# Minibinder design against a DUF4143 domain-containing protein

The binder covered a mostly helical surface of a DUF4143 domain-containing protein from Actinomycetes, where aromatic and aliphatic side chains lay among scattered charges. The starting design, an 86-residue minibinder, met this surface mainly with its first and third helices.

Target sequence: MSREYGRRVADNFWMDFTLIFESLVTLSVRALAEAAEARVYHLRTKAGRQEIDLIVELEDRRVLPIEVKLKEAVDDHDVRHLNWLEEKLGERVADKVIITTGKHAYRRPDGVAVVPLALLGL

Starting binder sequence: MKKEKKLLKKRIKKFYKKVRKFKKKYPDDKELRKTLEKLLKASENLLKADEKGNLTPENIEEFIEAHEKAREVADKYFEKLGKKNQ

Here is the predicted structure of the unmutated complex.
Amino acid sequence: MSREYGRRVADNFWMDFTLIFESLVTLSVRALAEAAEARVYHLRTKAGRQEIDLIVELEDRRVLPIEVKLKEAVDDHDVRHLNWLEEKLGERVADKVIITTGKHAYRRPDGVAVVPLALLGL
Amino acid sequence: MKKEKKLLKKRIKKFYKKVRKFKKKYPDDKELRKTLEKLLKASENLLKADEKGNLTPENIEEFIEAHEKAREVADKYFEKLGKKNQ
């Protein structure tokens, strides 16, 4: 019980850091999109079952969905909405990206690019 | 872009105030105090870099690393408090 109280206090405290991370990612993505003359959107379906943090729409109407996670290790749950969108839109999806706090950029077996924020550039 | 920069600045300032209050609330653990001071400094550096339009990968990495260390130390501190109350 005391351990859960301490953990809950720590989690509530760190919520504001998550918002900063999301803001840093959003700022970087919008700067890159502006340079590429692309538009940036947020996607949330009507029922709220799917949500994608950022969608970059390219001039040729293809999209780049981007998830943002304040963690280093990425699991299948973290990327599920990216894969859902690709299933729905097919070749209109130019790539799938998740931005993290890890140190290395790599590709998952499902094709999702894992990109640390520090490597994204500003 | 003006909106996003204003929001980032606001969030960093709010976080900074929260860290200062947290540090004052738990003054007795030297390791926790030291790591929170480092986090405050990294937050200041990030804010200054953002205001000058000079955010760098190094500023971002320093901020993330300071946060990860502070979280690790805080988790250990609260775990220790839980054991002492048993």

All structures and effects on binding were computed, and none was tested experimentally. Each variant was made from, and compared with, the baseline, meaning the best design so far. Mutations always refer to the binder.

## 1. K5R/R11Y

In helix 1, Lys5 rested on target Leu27, while Arg11 hydrogen-bonded to target Ser23 and the Leu19 backbone. The variant was predicted to bind more weakly than the baseline. Arg5 kept the Leu27 contact, and Tyr11 lay against Leu19 and Ser23 without either hydrogen bond. Losing those bonds may have contributed, although neither mutation was tested alone.

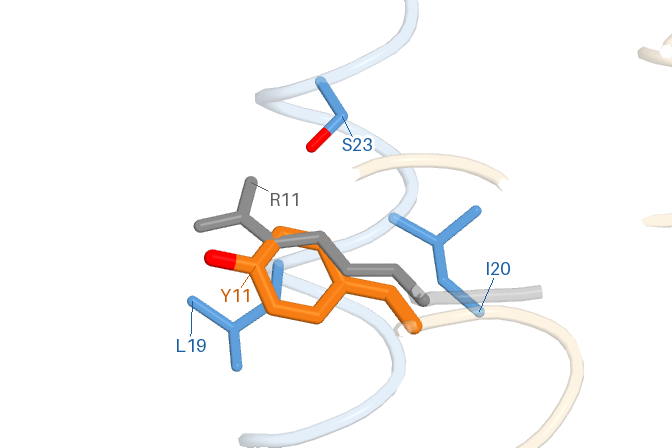
R11Y beside target Leu19, Ile20 and Ser23, with the old side chain gray, the new one orange and target residues blue. Here and below, any dashes link polar atoms that lie close in one sampled model; the description keeps to bonds found in a majority of the models.

## 2. R11Q/F15L

Arg11 bonded to target Leu19 and Ser23, and Phe15, a turn further along, touched target Trp14, Asp16, Phe17 and Ile20. The predicted effect on binding was strongly unfavorable. The complex could not be modeled reliably. Glutamine may have lacked arginine's reach, or leucine the breadth of the aromatic ring.

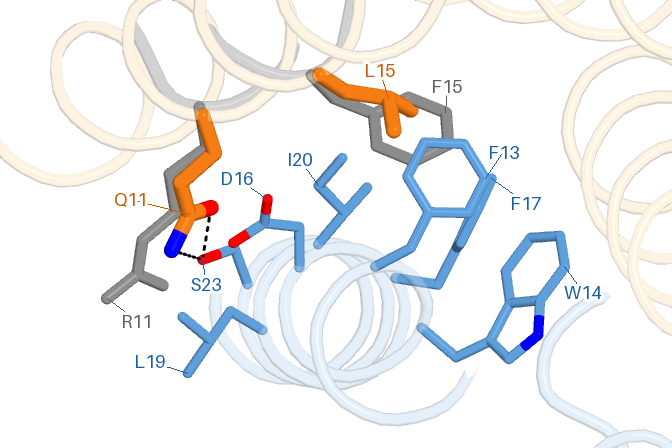
R11Q/F15L near target Trp14, Asp16, Phe17, Leu19, Ile20 and Ser23.

## 3. E4S/F15M

Glu4 in helix 1 formed a salt bridge with target Arg30, and Phe15 sat on the patch around target Phe17 and Ile20. In the model, this pair seemed highly unfavorable to binding. Again no dependable binding mode emerged. Serine removed a charge, but the shared loss of Phe15 in variants 2 and 3 suggested that hydrophobicity alone could not replace its ring.

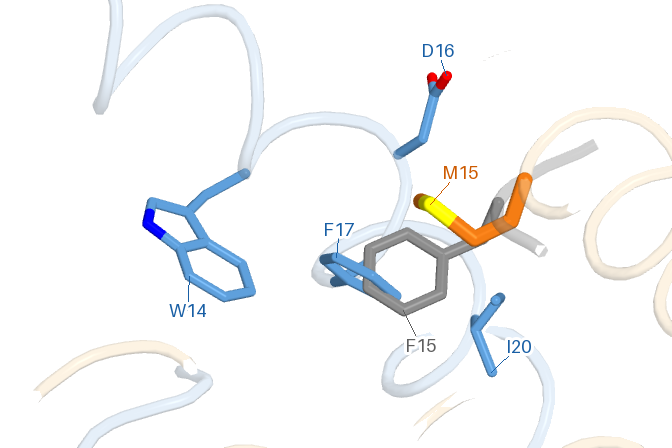
F15M with target Trp14, Asp16, Phe17 and Ile20.

## 4. L55I/H67N

Leu55, in a loop, touched target Leu122, and His67 in helix 3 lay against target Trp14 and Phe17. Together the mutations raised predicted affinity, and both were carried forward. Each new residue kept its predecessor's partners. Elsewhere, binder Lys25 reached target Tyr5, binder Ile60 met target Ala118, and binder Glu65 formed a salt bridge with target Lys103. The binder may have settled more closely, but neither mutation could be credited individually.

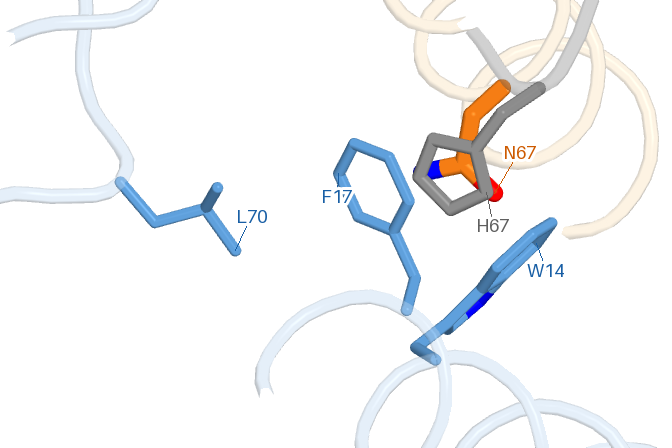
H67N with target Trp14, Phe17 and Leu70.

## 5. I55K/E61D

Ile55 contacted target Leu122, and Glu61 in helix 3 contacted target Ala118. The result was predicted parity, so the baseline stayed. Lys55 switched to target Leu24, and the shorter Asp61 only grazed Ala118. Lysine's long aliphatic stem may have provided a substitute hydrophobic contact.

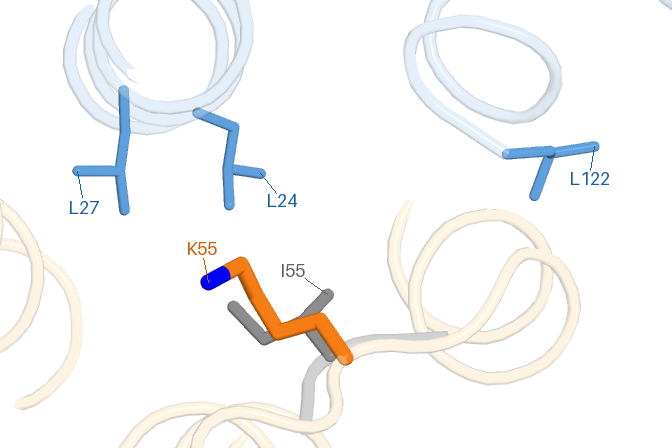
I55K among target Leu24, Leu27 and Leu122.

## 6. K14H/R71L

Lys14 in helix 1 only brushed target Asp16, while Arg71 in helix 3 leaned on target Trp14. The variant was expected to bind about as well as the baseline and was not kept. His14 remained marginal, and Leu71 touched target Ala10, Phe13 and Trp14. Gains may have been offset by losses, including the contacts of binder Phe15 with target Phe17 and binder Val19 with target Phe13.

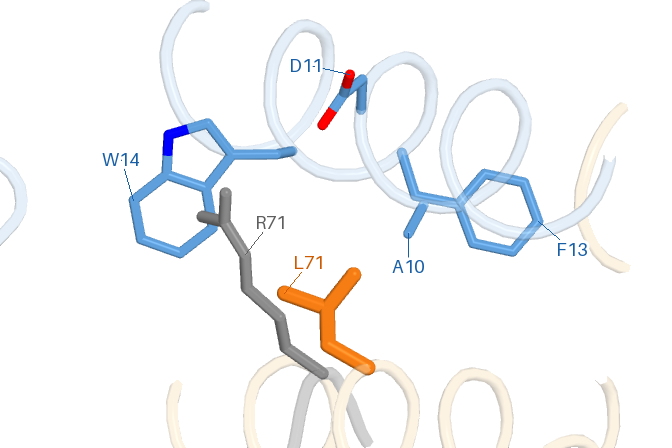
R71L with target Ala10, Asp11, Phe13 and Trp14.

## 7. E61A

Glu61 rested against target Ala118. Trimming it to alanine had essentially no predicted effect, and the baseline was unchanged. Ala61 made no lasting target contact, and the salt bridge between binder Glu65 and target Lys103 disappeared. Neither interaction appeared to matter much.

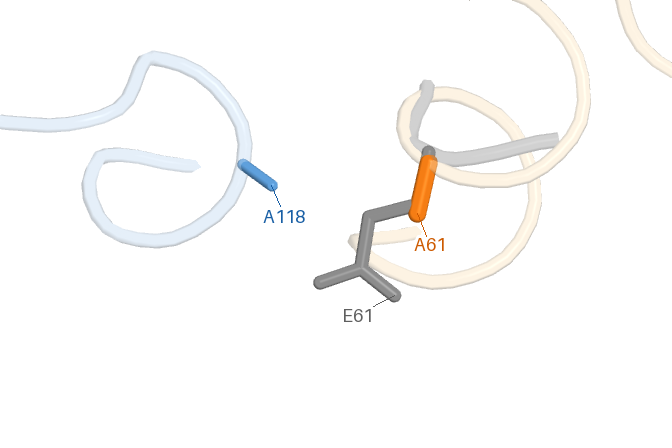
E61A opposite target Ala118.

## 8. A70W

Ala70 in helix 3 had no consistent contact with the target in this baseline. Tryptophan there seemed highly favorable to predicted binding, and the variant became the baseline. Trp70 lay against target Phe13, probably filling space that a methyl group had left empty beside an aromatic surface. Nearby, binder Ile64 gained target Phe17 and binder Glu68 gained target Trp14, although binder Phe15 lost its contact with Phe17.

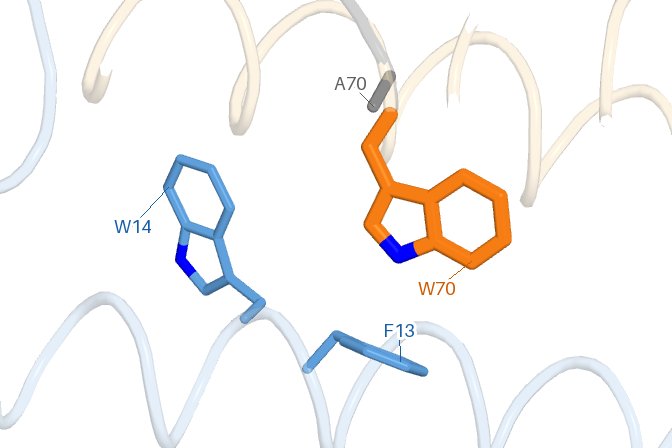
A70W beside target Phe13 and Trp14.

## 9. I64T/F78Y

In helix 3, Ile64 touched target Phe17, Phe21 and Thr101, and Phe78 touched target Met1, Gly6 and Val9. The pair lowered predicted affinity and was dropped. Thr64 no longer reached Phe21, while Tyr78 exchanged Met1 and Val9 for target Arg7 and Ala10. Both mutations brought a hydroxyl to largely nonpolar surroundings, and either could have been responsible.

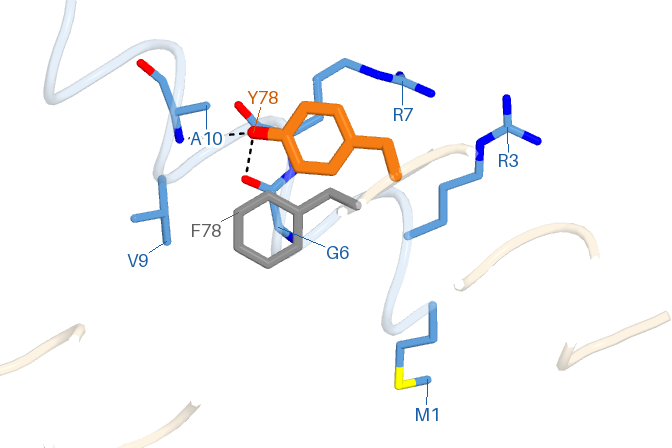
F78Y with target Met1, Arg3, Gly6, Arg7, Val9 and Ala10.

## 10. F15D

Phe15 now lay against target Phe13, Asp16 and Ile20. Aspartate gave a large predicted loss of affinity. The model found no trustworthy placement for the binder. This single mutation isolated the position's importance: it probably removed central hydrophobic packing while setting a negative charge beside Asp16.

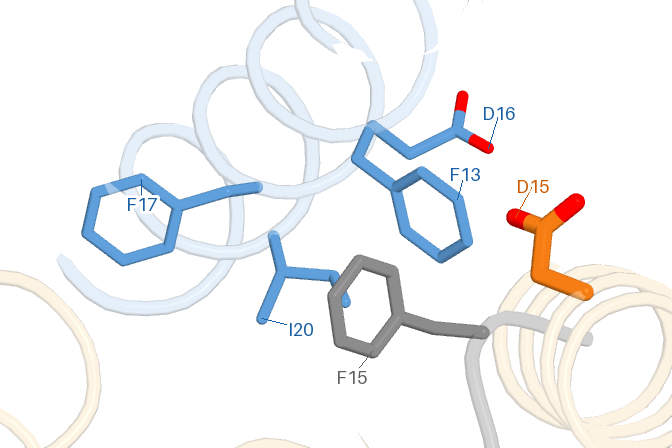
F15D laid onto the earlier design's pose, with target Phe13, Asp16, Phe17 and Ile20.

## 11. P57N/E61A

Early in helix 3, Pro57 made only glancing contact with target Ala118, which Glu61 also touched. The variant was predicted to bind more strongly, and both mutations entered the baseline. Asn57 hydrogen-bonded to the backbone of target Ala118 and Leu119, Ala61 scarcely reached Ala118, and binder Ile60 gained target Gly121. Since E61A alone had been neutral in an earlier baseline, the likelier contributor was asparagine, whose amide can donate hydrogen bonds that proline cannot.

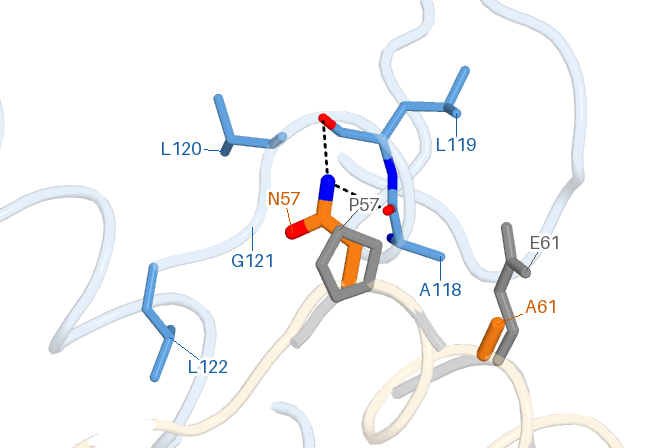
P57N/E61A beside target Ala118, Leu119, Leu120, Gly121 and Leu122.

## 12. I64N

Ile64 nestled against target Phe17, Phe21 and Thr101. The computed effect of asparagine was unfavorable, and it was not kept. Asn64 still touched both rings but lost Thr101, and binder Asn57 lost its bond to target Leu119. A salt bridge gained between binder Arg71 and target Asp11 did not compensate. Together with variant 9, this suggested that the site preferred a nonpolar side chain.

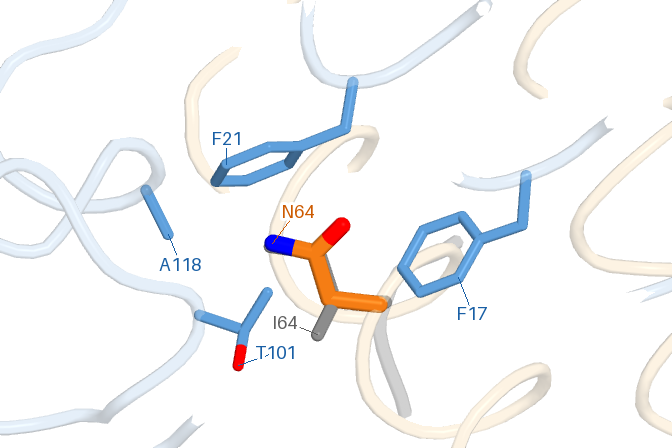
I64N with target Phe17, Phe21, Thr101 and Ala118.

## 13. F15H/F63N

Phe15 contacted target Phe13, Asp16 and Ile20, while Phe63 in helix 3 covered target Phe17 and Ile20. Replacing both seemed severely unfavorable to predicted binding. The binder shifted, moving His15 to target Ser23 and Leu24 and leaving Asn63 without a stable partner. The two phenylalanines had probably anchored it around Ile20, although Phe63 was never changed alone.

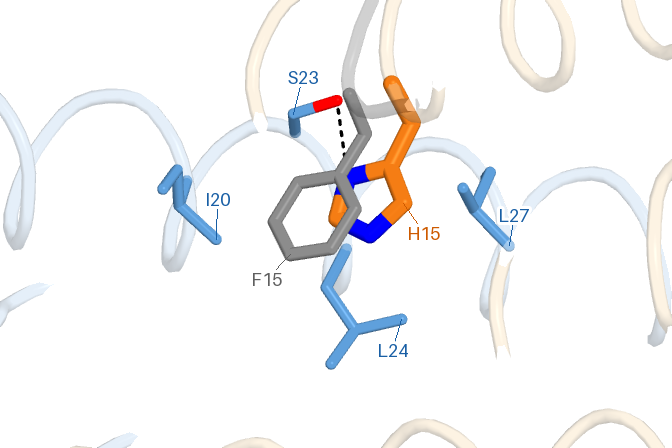
F15H with target Ile20, Ser23, Leu24 and Leu27, the old binder laid onto the new pose.

## 14. L7Y

Leu7 in helix 1 only skimmed target Ser23. Tyrosine left predicted affinity about the same and was not adopted. Tyr7 settled against Ser23, but binder Leu8 lost that contact and binder Arg11 lost both hydrogen bonds. The new packing may have balanced those losses, or the bonds mattered less than variant 1 had suggested.

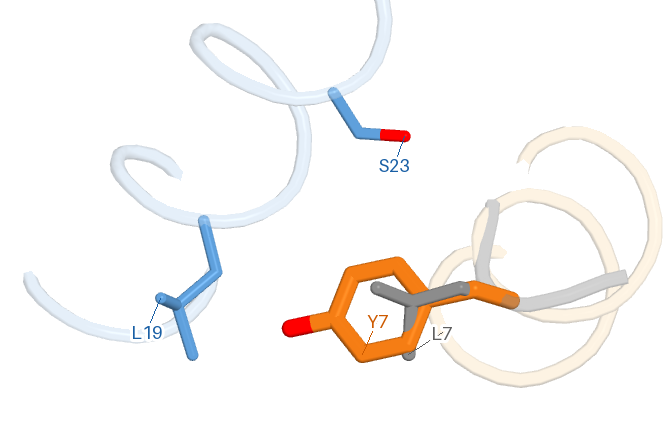
L7Y near target Leu19 and Ser23.

## 15. F22M/G82A

Phe22 in helix 1 touched target Val9 and Phe13, and Gly82 in helix 3 hardly met target Arg3. The outcome was again predicted parity, leaving the baseline in place. Met22 retained Phe13 but lost Val9, while Ala82 made contact with Arg3. The two changes may have canceled, or both may have been minor.

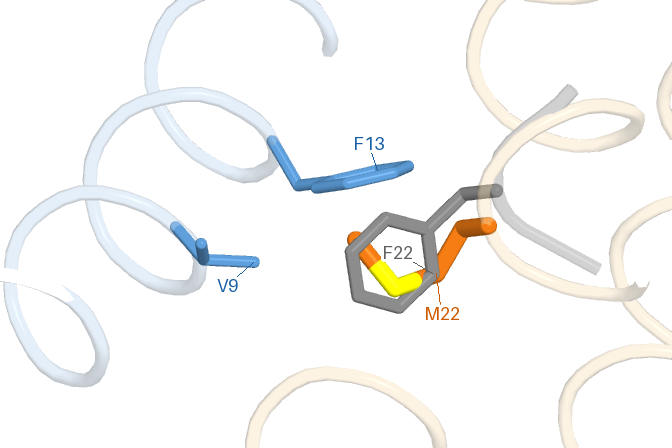
F22M with target Val9 and Phe13.

## 16. G82W

Gly82 lay at the fringe of the interface, just reaching target Arg3. With tryptophan there, expected binding was on par with the baseline, which was retained. Trp82 touched target Ser2 and Arg3. These polar residues at the chain's end probably offered the ring little hydrophobic surface to bury.

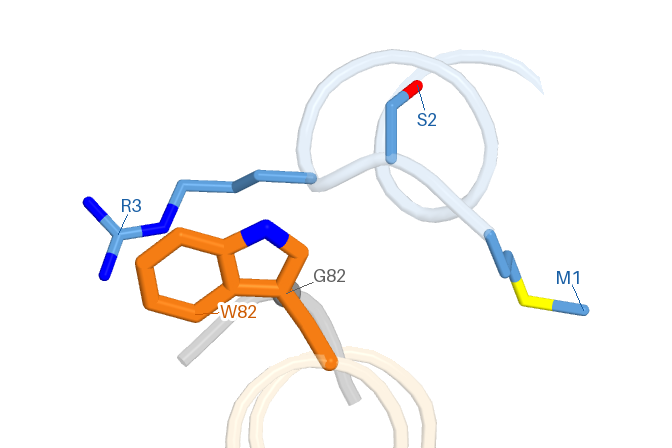
G82W with target Met1, Ser2 and Arg3.

## The resulting design

The best design was variant 11, carrying L55I/P57N/E61A/H67N/A70W. It was predicted to bind far better than the starting design, with a confidently modeled interface.

Final binder sequence: MKKEKKLLKKRIKKFYKKVRKFKKKYPDDKELRKTLEKLLKASENLLKADEKGNITNENIAEFIEANEKWREVADKYFEKLGKKNQ

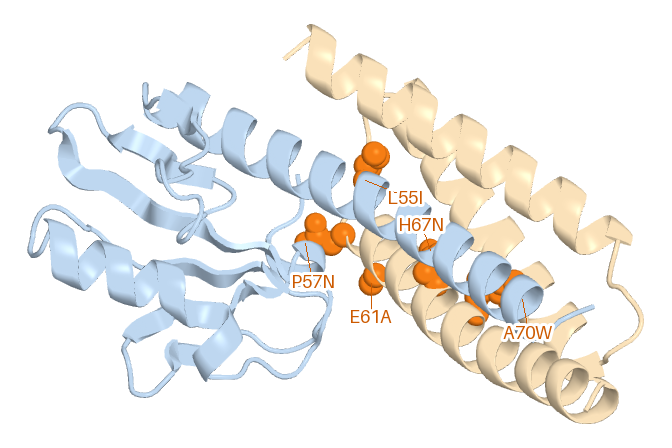
The final complex, with the target pale blue, the binder pale orange and side chains that differ from the start as orange spheres.

## What the predictions favored on this target

The predictions favored large nonpolar side chains over target Phe13, Phe17, Ile20 and Phe21. On the binder, that meant phenylalanine at 15, tryptophan at 70 and isoleucine at 64, probably supported by phenylalanine at 63. Every variant that replaced Phe15 fared far worse, and both with a polar residue at 64 lost ground.

Around this core, the models favored asparagine at binder position 57, bonding to the backbone of target Ala118 and Leu119. Ile55 and Asn67 helped as a pair. Binder Glu4, Arg11 and Phe78 looked worth preserving, although they were only replaced alongside other mutations.

Binder positions 7, 14, 22, 55, 61, 71 and 82 tolerated the substitutions tried, and extra bulk at 7 or 82 brought no predicted benefit. The main things to avoid were shrinking the central hydrophobic side chains and putting polar or charged groups in their place.